# A nanobody against the strand surface of CsgH

The surface this nanobody covers is built mostly from β-strands, where acidic side chains lie among nonpolar ones and stretches of backbone are open to hydrogen bonding. It belongs to CsgH, a chaperone of curli-like amyloid fiber formation from Oxalobacteraceae. All structures and outcomes here are predictions from a structural model, plausible but not verified by experiment.

Target: MMAADANLQVWLDTQANMGQTLLVPYVKTVTDRQINFRLDVIQRGSGGTSRISQQGLVKAMAKAPTSLGRVALGVQGNSECSIELELKENGAELGVYHFDCPR

Starting nanobody: QVQLQESGGGLVQAGGSLRLSCAASGTTFRPPLMGWYRQAPGKEREFVATINKLGFERYADSVKGRFTISRDNAKNTVYLQMNSLKPEDTAVYYCAVIRSGRGVFSGNPDYWGQGTQVTVSS

Predicted complex (target, then binder):
């Protein structure tokens, strides 16, 4: 079995829209695969900590970008934020990816 | 640019403990994910532990229950408390900053320290 990161490209697409930021993670694989994902967005500010979680199963066609859910994030000044994406295939861990939140 | 300085390595007998420290400095600051990796002779660097700026920890299975990562955000310093050390923990330990989009397990962080040797004798 090849190392999980060696066969995956993972990135985060962001778009600002009217006081919100839309976060859409993508994966591109070398071969056709079915991938379970979990996306966690955690924000901490003066009002406390919040967590947004999405999960699902996608069929990633070889060499084609496949979206892994989406999250709309409200603009918060002075808040701290982290984004984690966990990918699995048939129960086996493919990788955990960390993204900076857009500012 | 981030500069990383490790300290705390050394020689210890099996079953002993060491605490590693890593101070981070640079012009763009508050790295979201910091961690430790290690490289034994003749092997590739491997993930040991990470901690994000919110304090959430992740560990390699081989060190769970024995190692504890912690972070002082005011000092931009990460620590690795290593207990119940075994000879197989012998390695150069590297502090790292993991930037956006990198896989945590790949052993390919964006910034590395110089490394500190940990040697566990039997």
């Amino acid at each position: 079995m090849m190392a999980a990161d060696a066969n995956l490209q993972v990135w985060l697409d962001t778009q600002a829209n009217m006081g919100q930021t839309l976060l859409v993670p993508y994966v591109k694989t070398v071969t056709d695969r079915q991938i379970n994902f979990r996306l966690d967005v955690i924000q901490r500010g003066s009002g406390g900590t919040s967590r947004i979680s999405q999960q699902g199963l996608v069929k990633a066609m070889a060499k084609a970008p496949t979206s892994l859910g989406r999250v709309a994030l409200g603009v918060q000044g002075n808040s701290e934020c982290s984004i984690e994406l966990e990918l699995k295939e048939n129960g086996a861990e493919l990788g955990v990816y960390h993204f900076d939140c857009p500012r | 640019q981030v500069q990383l300085q490790e300290s705390g390595g050394g020689l210890v007998q099996a079953g002993g403990s060491l605490r590693l420290s890593c101070a981070a400095s640079g012009t763009t600051f508050r790295p979201p994910l910091m961690g430790w990796y290690r490289q034994a002779p003749g092997k590739e660097r491997e993930f040991v532990a990470t901690i994000n700026k919110l304090g959430f920890e992740r560990y390699a299975d081989s060190v769970k229950g024995r190692f504890t990562i912690s972070r002082d955000n005011a000092k931009n310093t990460v620590y690795l408390q290593m207990n119940s050390l075994k000879p197989e923990d012998t390695a150069v330990y590297y502090c790292a900053v993991i930037r956006s989009g990198r896989g945590v397990f790949s052993g390919n962080p964006d910034y590395w320290g110089q490394g500190t040797q940990v040697t566990v004798s039997s």

Residues are numbered sequentially along each chain, not by an antibody scheme. Each step edits the nanobody and is compared with the parent sequence, the best design up to that point.

## CDR2 and the patch around target Ile42

Problem: What happens when we change Leu54 to Asn in CDR2?

Solution: The design ranks worse. Leu54 rests against the target's Ile42, Arg44, Glu80 and Ser82, whereas the Asn variant cannot be placed reliably. A small polar amide is probably a poor cover for Ile42 and the hydrocarbon stems of its neighbors.

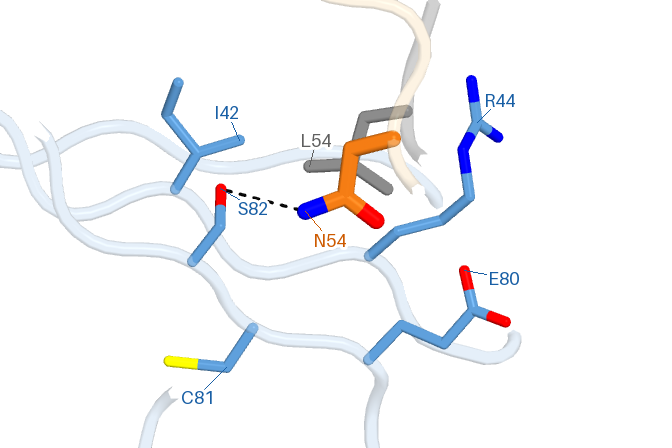
Leu54 to Asn near target Ile42, Arg44, Glu80 and Ser82, with the old side chain gray, the new one orange and the target's residues blue. Each close-up shows one of several predicted models, with close polar atoms joined by dashes; the discussion ignores those that don't recur across predictions.

Problem: How about Leu54 to Ile, together with Arg102 to Lys in CDR3?

Solution: The pair is predicted to be tolerated, without displacing the parent sequence. Ile54 keeps leucine's contacts, including the hydrogen bond from its backbone to target Arg44. Lys102, like the arginine, only grazes target Val96, Tyr97 and His98. Both edits conserve the chemistry.

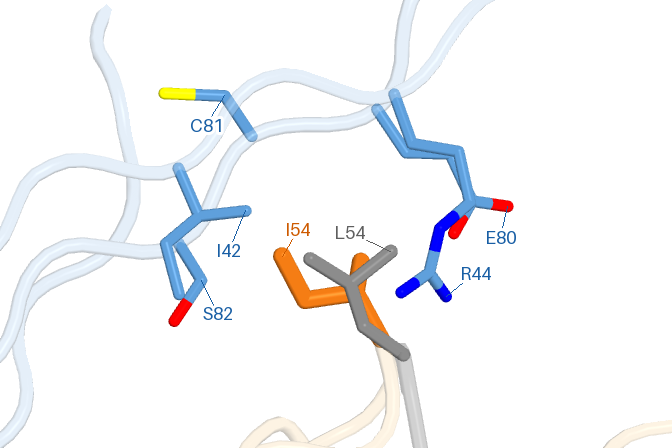
Leu54 to Ile beside target Ile42, Arg44, Glu80 and Ser82.

Problem: Suppose we change Leu54 to Phe and Phe56 to Lys. What follows?

Solution: This design is predicted to bind better and becomes the parent sequence. Phe54 loses the backbone bond to Arg44 but extends its reach to target Cys81. Position 56 gives up touching Ile42 for a salt bridge with target Glu84, and binder Arg58 no longer sits near the like-charged target Arg38. Either edit could supply the gain.

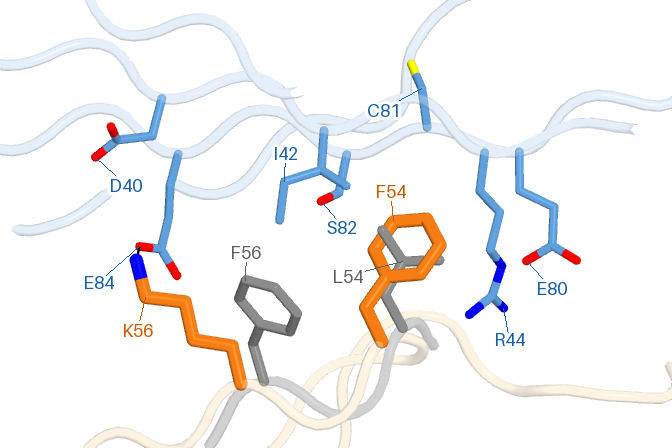
Leu54 to Phe and Phe56 to Lys, with target Asp40, Ile42, Arg44 and Glu84.

Problem: What does Arg58 to Glu do in the same loop?

Solution: It ranks far worse. Arg58 forms a salt bridge with target Glu84 and lies against Val96; with Glu, the model finds no dependable binding arrangement. The charge reversal likely turns attraction to Glu84 into repulsion.

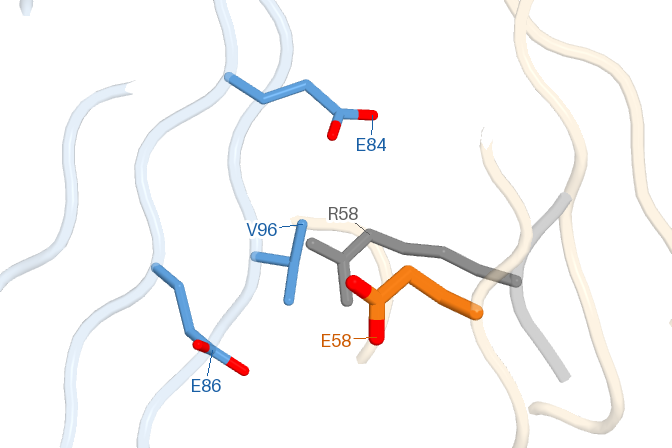
Arg58 to Glu near target Glu84, Glu86 and Val96.

Problem: Where do Phe54 to Tyr and, in CDR3, Phe105 to Gly take us?

Solution: Together they are expected to reduce affinity greatly, and the complex becomes uncertain. Tyr adds a hydroxyl to the ring on the Ile42 patch, while Gly removes the ring that touches target Met2, Glu93 and Val96. Losing that nonpolar cover is a plausible cause, but the edits cannot be separated.

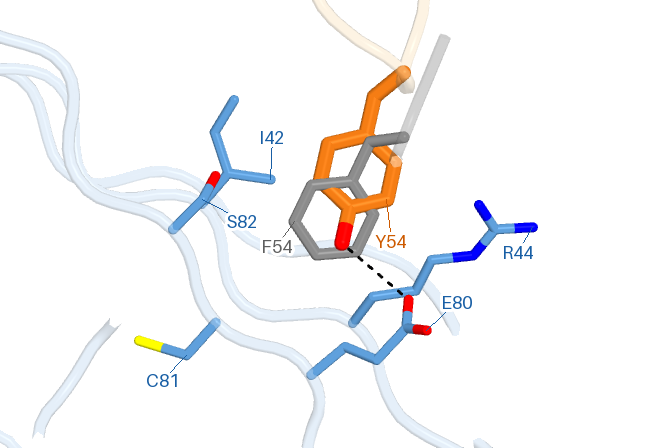
Phe54 to Tyr beside target Ile42, Arg44, Glu80 and Ser82.

Problem: What comes of Lys53 to Ile in CDR2?

Solution: The ranking is about level, so the parent sequence stays. Lys53 hardly reaches target Glu80 and Cys81, while Ile settles against Glu80. Elsewhere, binder Lys56 loses its close fit with Glu84, and Phe105 its contact with Met2, perhaps offsetting the new contact.

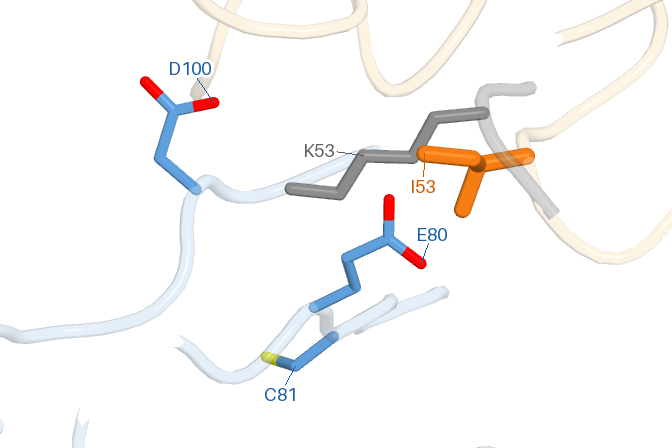
Lys53 to Ile near target Glu80, Cys81 and Asp100.

## CDR1 and target His98

Problem: How does the design respond to Leu33 to Tyr?

Solution: It is predicted to bind worse. Tyr keeps leucine's contact with target His98 and adds a hydrogen bond to Glu84, while binder Phe105 loses touch with Met2. The contacts do not clearly explain the decline, though the hydroxyl may intrude where Lys56 and Arg58 already engage Glu84.

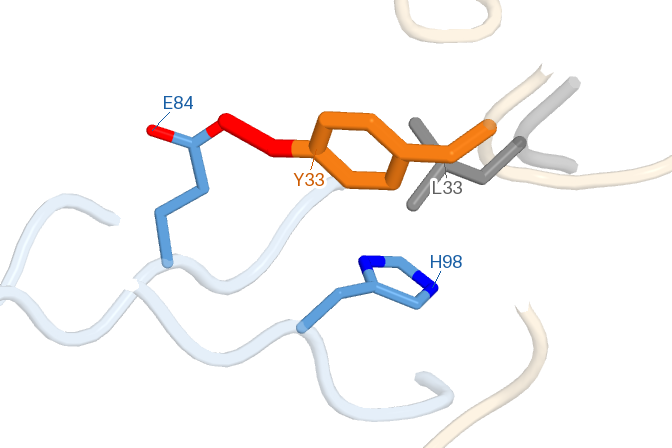
Leu33 to Tyr with target Glu84 and His98.

## CDR3 and the strand around target Val96

Problem: What is the effect of Gly103 to Asn in CDR3?

Solution: The edit is expected to enhance affinity and is carried forward. Glycine only brushes target Val96 and Tyr97. Asn hydrogen-bonds to the backbone of Leu94 and Val96, lies against Gly95 and Tyr97, and bonds to Tyr97 as well. An amide both donates and accepts hydrogen bonds, which probably suits this exposed backbone.

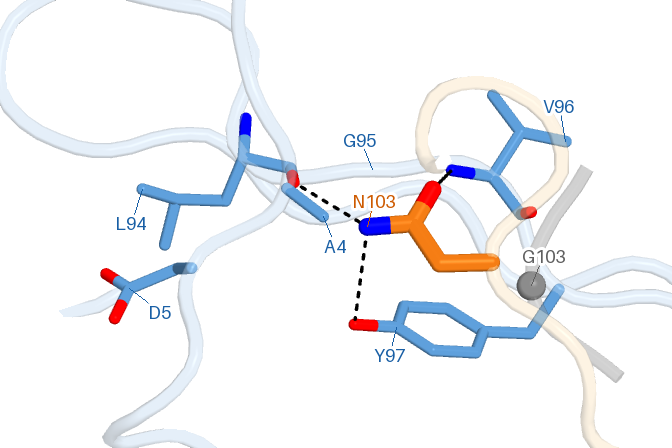
Gly103 to Asn with target Leu94, Gly95, Val96 and Tyr97.

Problem: Next come Gly101 to Glu and Val104 to Ile. How do they fare?

Solution: The pair ranks worse. Both positions keep their backbone bonds, 101 with target His98 and 104 with Val96, and Glu101 adds contact with Phe99. Binder Lys56 gains a salt bridge to Asp40 but fits less closely against Glu84. These contacts leave the loss unexplained; the loop may need glycine's flexibility.

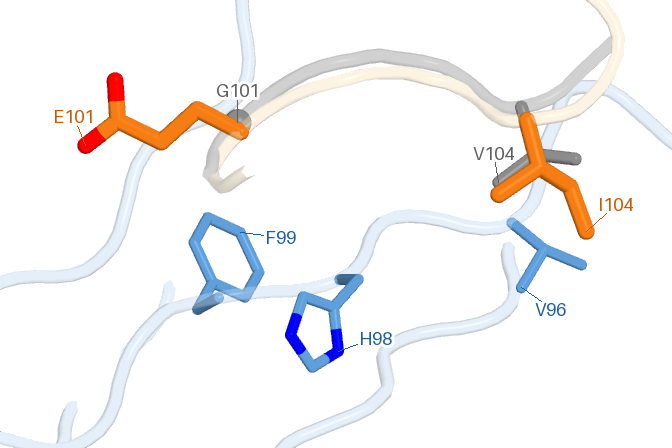
Gly101 to Glu and Val104 to Ile with target Val96, His98 and Phe99.

Problem: What should we expect from Phe54 to Asn with Arg102 to Glu?

Solution: The combination is predicted to be damaging. Asn54 still touches target Ile42 and Arg44 and hydrogen-bonds to Ser82, but lets go of Glu80 and Cys81. Glu102 remains peripheral, although it brings negative charge toward an acidic surface. Asn54 echoes the first step, yet either edit may contribute.

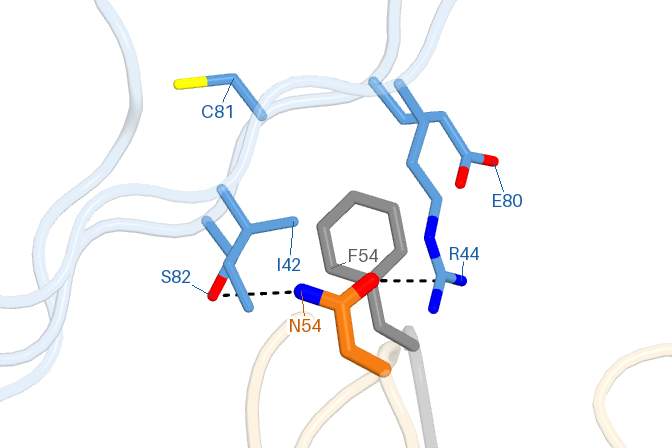
Phe54 to Asn beside target Ile42, Arg44, Glu80 and Ser82.

Problem: What if we combine Gly101 to Arg with Phe105 to Leu?

Solution: The result ranks worse than the parent sequence. Arg101 keeps the backbone bond with target His98 and reaches Phe99, while Leu105 meets Glu93, Gly95 and Val96 just as Phe does. Contacts are even added elsewhere, so they offer no evident reason for the drop.

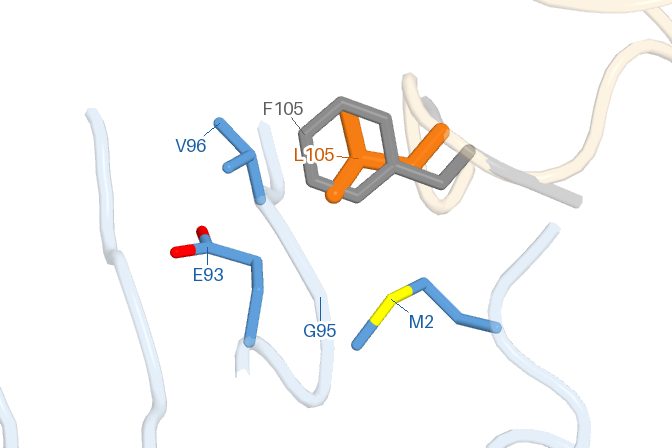
Phe105 to Leu with target Met2, Glu93, Gly95 and Val96.

Problem: And what of Phe105 to Leu alone?

Solution: This edit is predicted to be advantageous and enters the parent sequence. Its partners remain target Glu93, Gly95 and Val96, so the contacts do not reveal why; a smaller, more flexible side chain may sit more comfortably. The comparison also assigns the previous loss to Arg101, supporting the idea that this position prefers glycine.

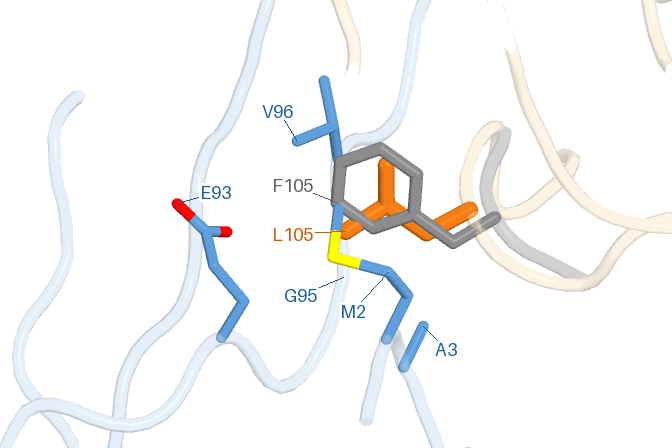
Phe105 to Leu with target Met2, Ala3, Glu93, Gly95 and Val96.

## Across the Ile42 patch and the Val96 strand

Problem: How do Leu33 to Val and Phe54 to Ile compare with the parent sequence?

Solution: They rank about the same and are not kept. Val33 still touches target His98, and Ile54 covers the same residues as Phe while restoring the backbone bond to Arg44. Both sites seem to accept more than one nonpolar shape.

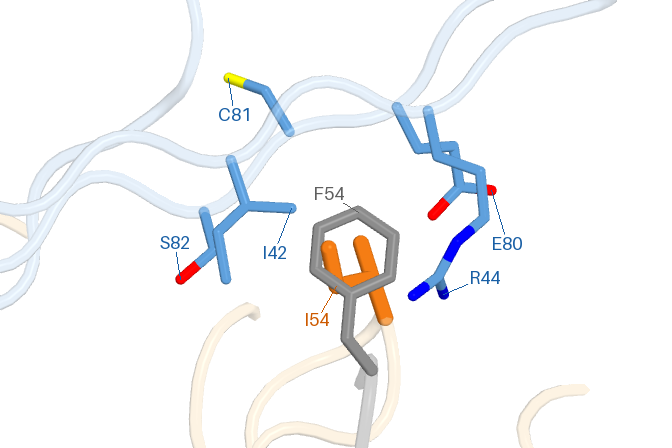
Phe54 to Ile beside target Ile42, Arg44, Glu80 and Ser82.

Problem: What results from pairing Lys53 to Ile with Phe54 to Leu?

Solution: The pair is predicted to bind better, giving a new parent sequence. Ile53 moves into contact with target Glu80, and Leu54 retains all of phenylalanine's partners, including Cys81. Ile53 made little difference in an earlier background, so the two may fit best together, but neither is isolated here.

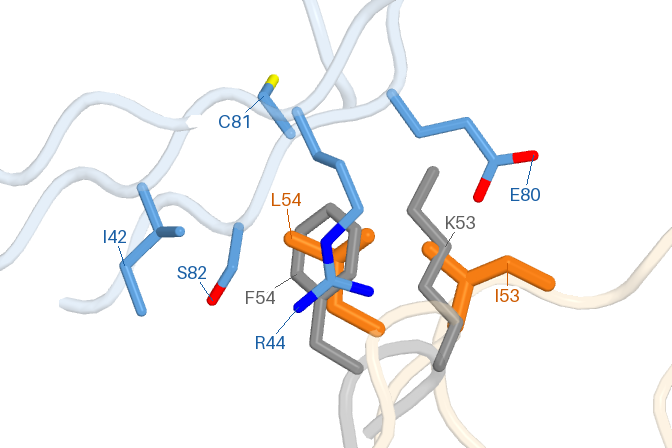
Phe54 to Leu and Lys53 to Ile with target Ile42, Arg44, Glu80 and Cys81.

Problem: What happens with Leu54 to Lys and, in CDR3, Ser100 to Asn?

Solution: A large loss of affinity is expected. The nanobody shifts on the target, and Lys54 keeps only Glu80, perhaps because its charge suits neither Ile42 nor Arg44. Asn100 still touches target Phe99 but loses serine's contact and hydrogen bond with Asp100. Both sites are disturbed, so neither edit alone takes the blame.

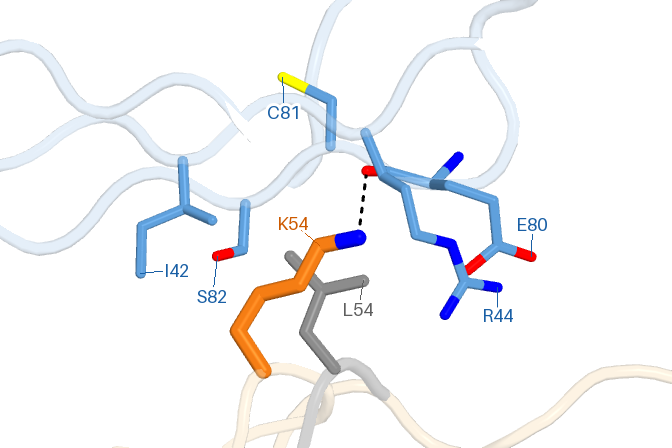
Leu54 to Lys near target Ile42, Arg44, Glu80 and Ser82.

Problem: How does Asn103 to Thr perform in CDR3?

Solution: It ranks far worse and is set aside. Thr keeps the hydrogen bond to the target's Val96 backbone and the contact with Tyr97, but loses the bond to Leu94 and the contact with Gly95. Its short, branched side chain apparently cannot span the strand as the amide does.

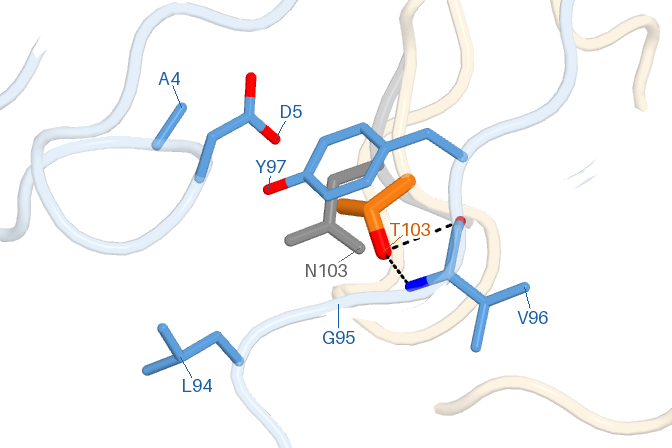
Asn103 to Thr with target Leu94, Gly95, Val96 and Tyr97.

## The whole interface

The best design comes from the step pairing Ile53 with Leu54. It ranks far better than the start and has a confidently predicted interface. Its net edits are Lys53 to Ile, Phe56 to Lys, Gly103 to Asn and Phe105 to Leu.

Final nanobody: QVQLQESGGGLVQAGGSLRLSCAASGTTFRPPLMGWYRQAPGKEREFVATINILGKERYADSVKGRFTISRDNAKNTVYLQMNSLKPEDTAVYYCAVIRSGRNVLSGNPDYWGQGTQVTVSS

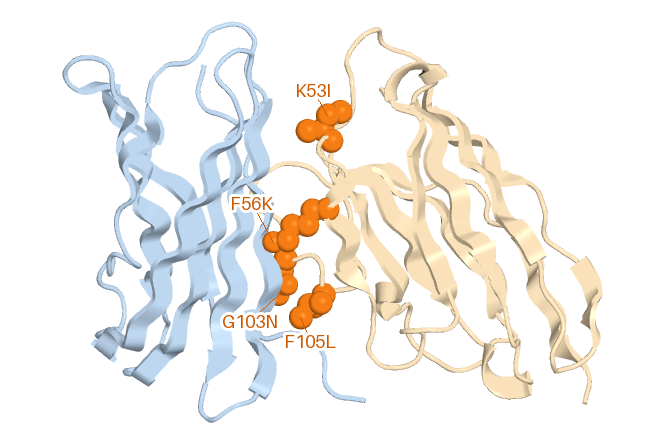
The final complex, with the target pale blue, the nanobody pale orange and the side chains that differ from the start as orange spheres.

The predictions favor a nonpolar side chain at binder position 54 over target Ile42 and Arg44, best as Leu beside Ile53. They favor positive charge facing the target's acids, with Lys56 and Arg58 at Glu84 and the untested Arg30 at Glu80. Along the target strand from Glu93 to Asp100, the preferred CDR3 has Ser100, Gly101 and Val104 making hydrogen bonds to the backbone, Asn103 bridging Leu94 and Val96, and Leu105 providing nonpolar cover. A modest aliphatic residue at 33 suits target His98.

They disfavor Glu at 58, Tyr at 33, Arg at 101, Thr at 103 and Asn at 54. On the weaker evidence of paired edits, it also seems best to avoid other polar side chains at 54, Asn at 100, Glu at 101 or 102, and Gly at 105.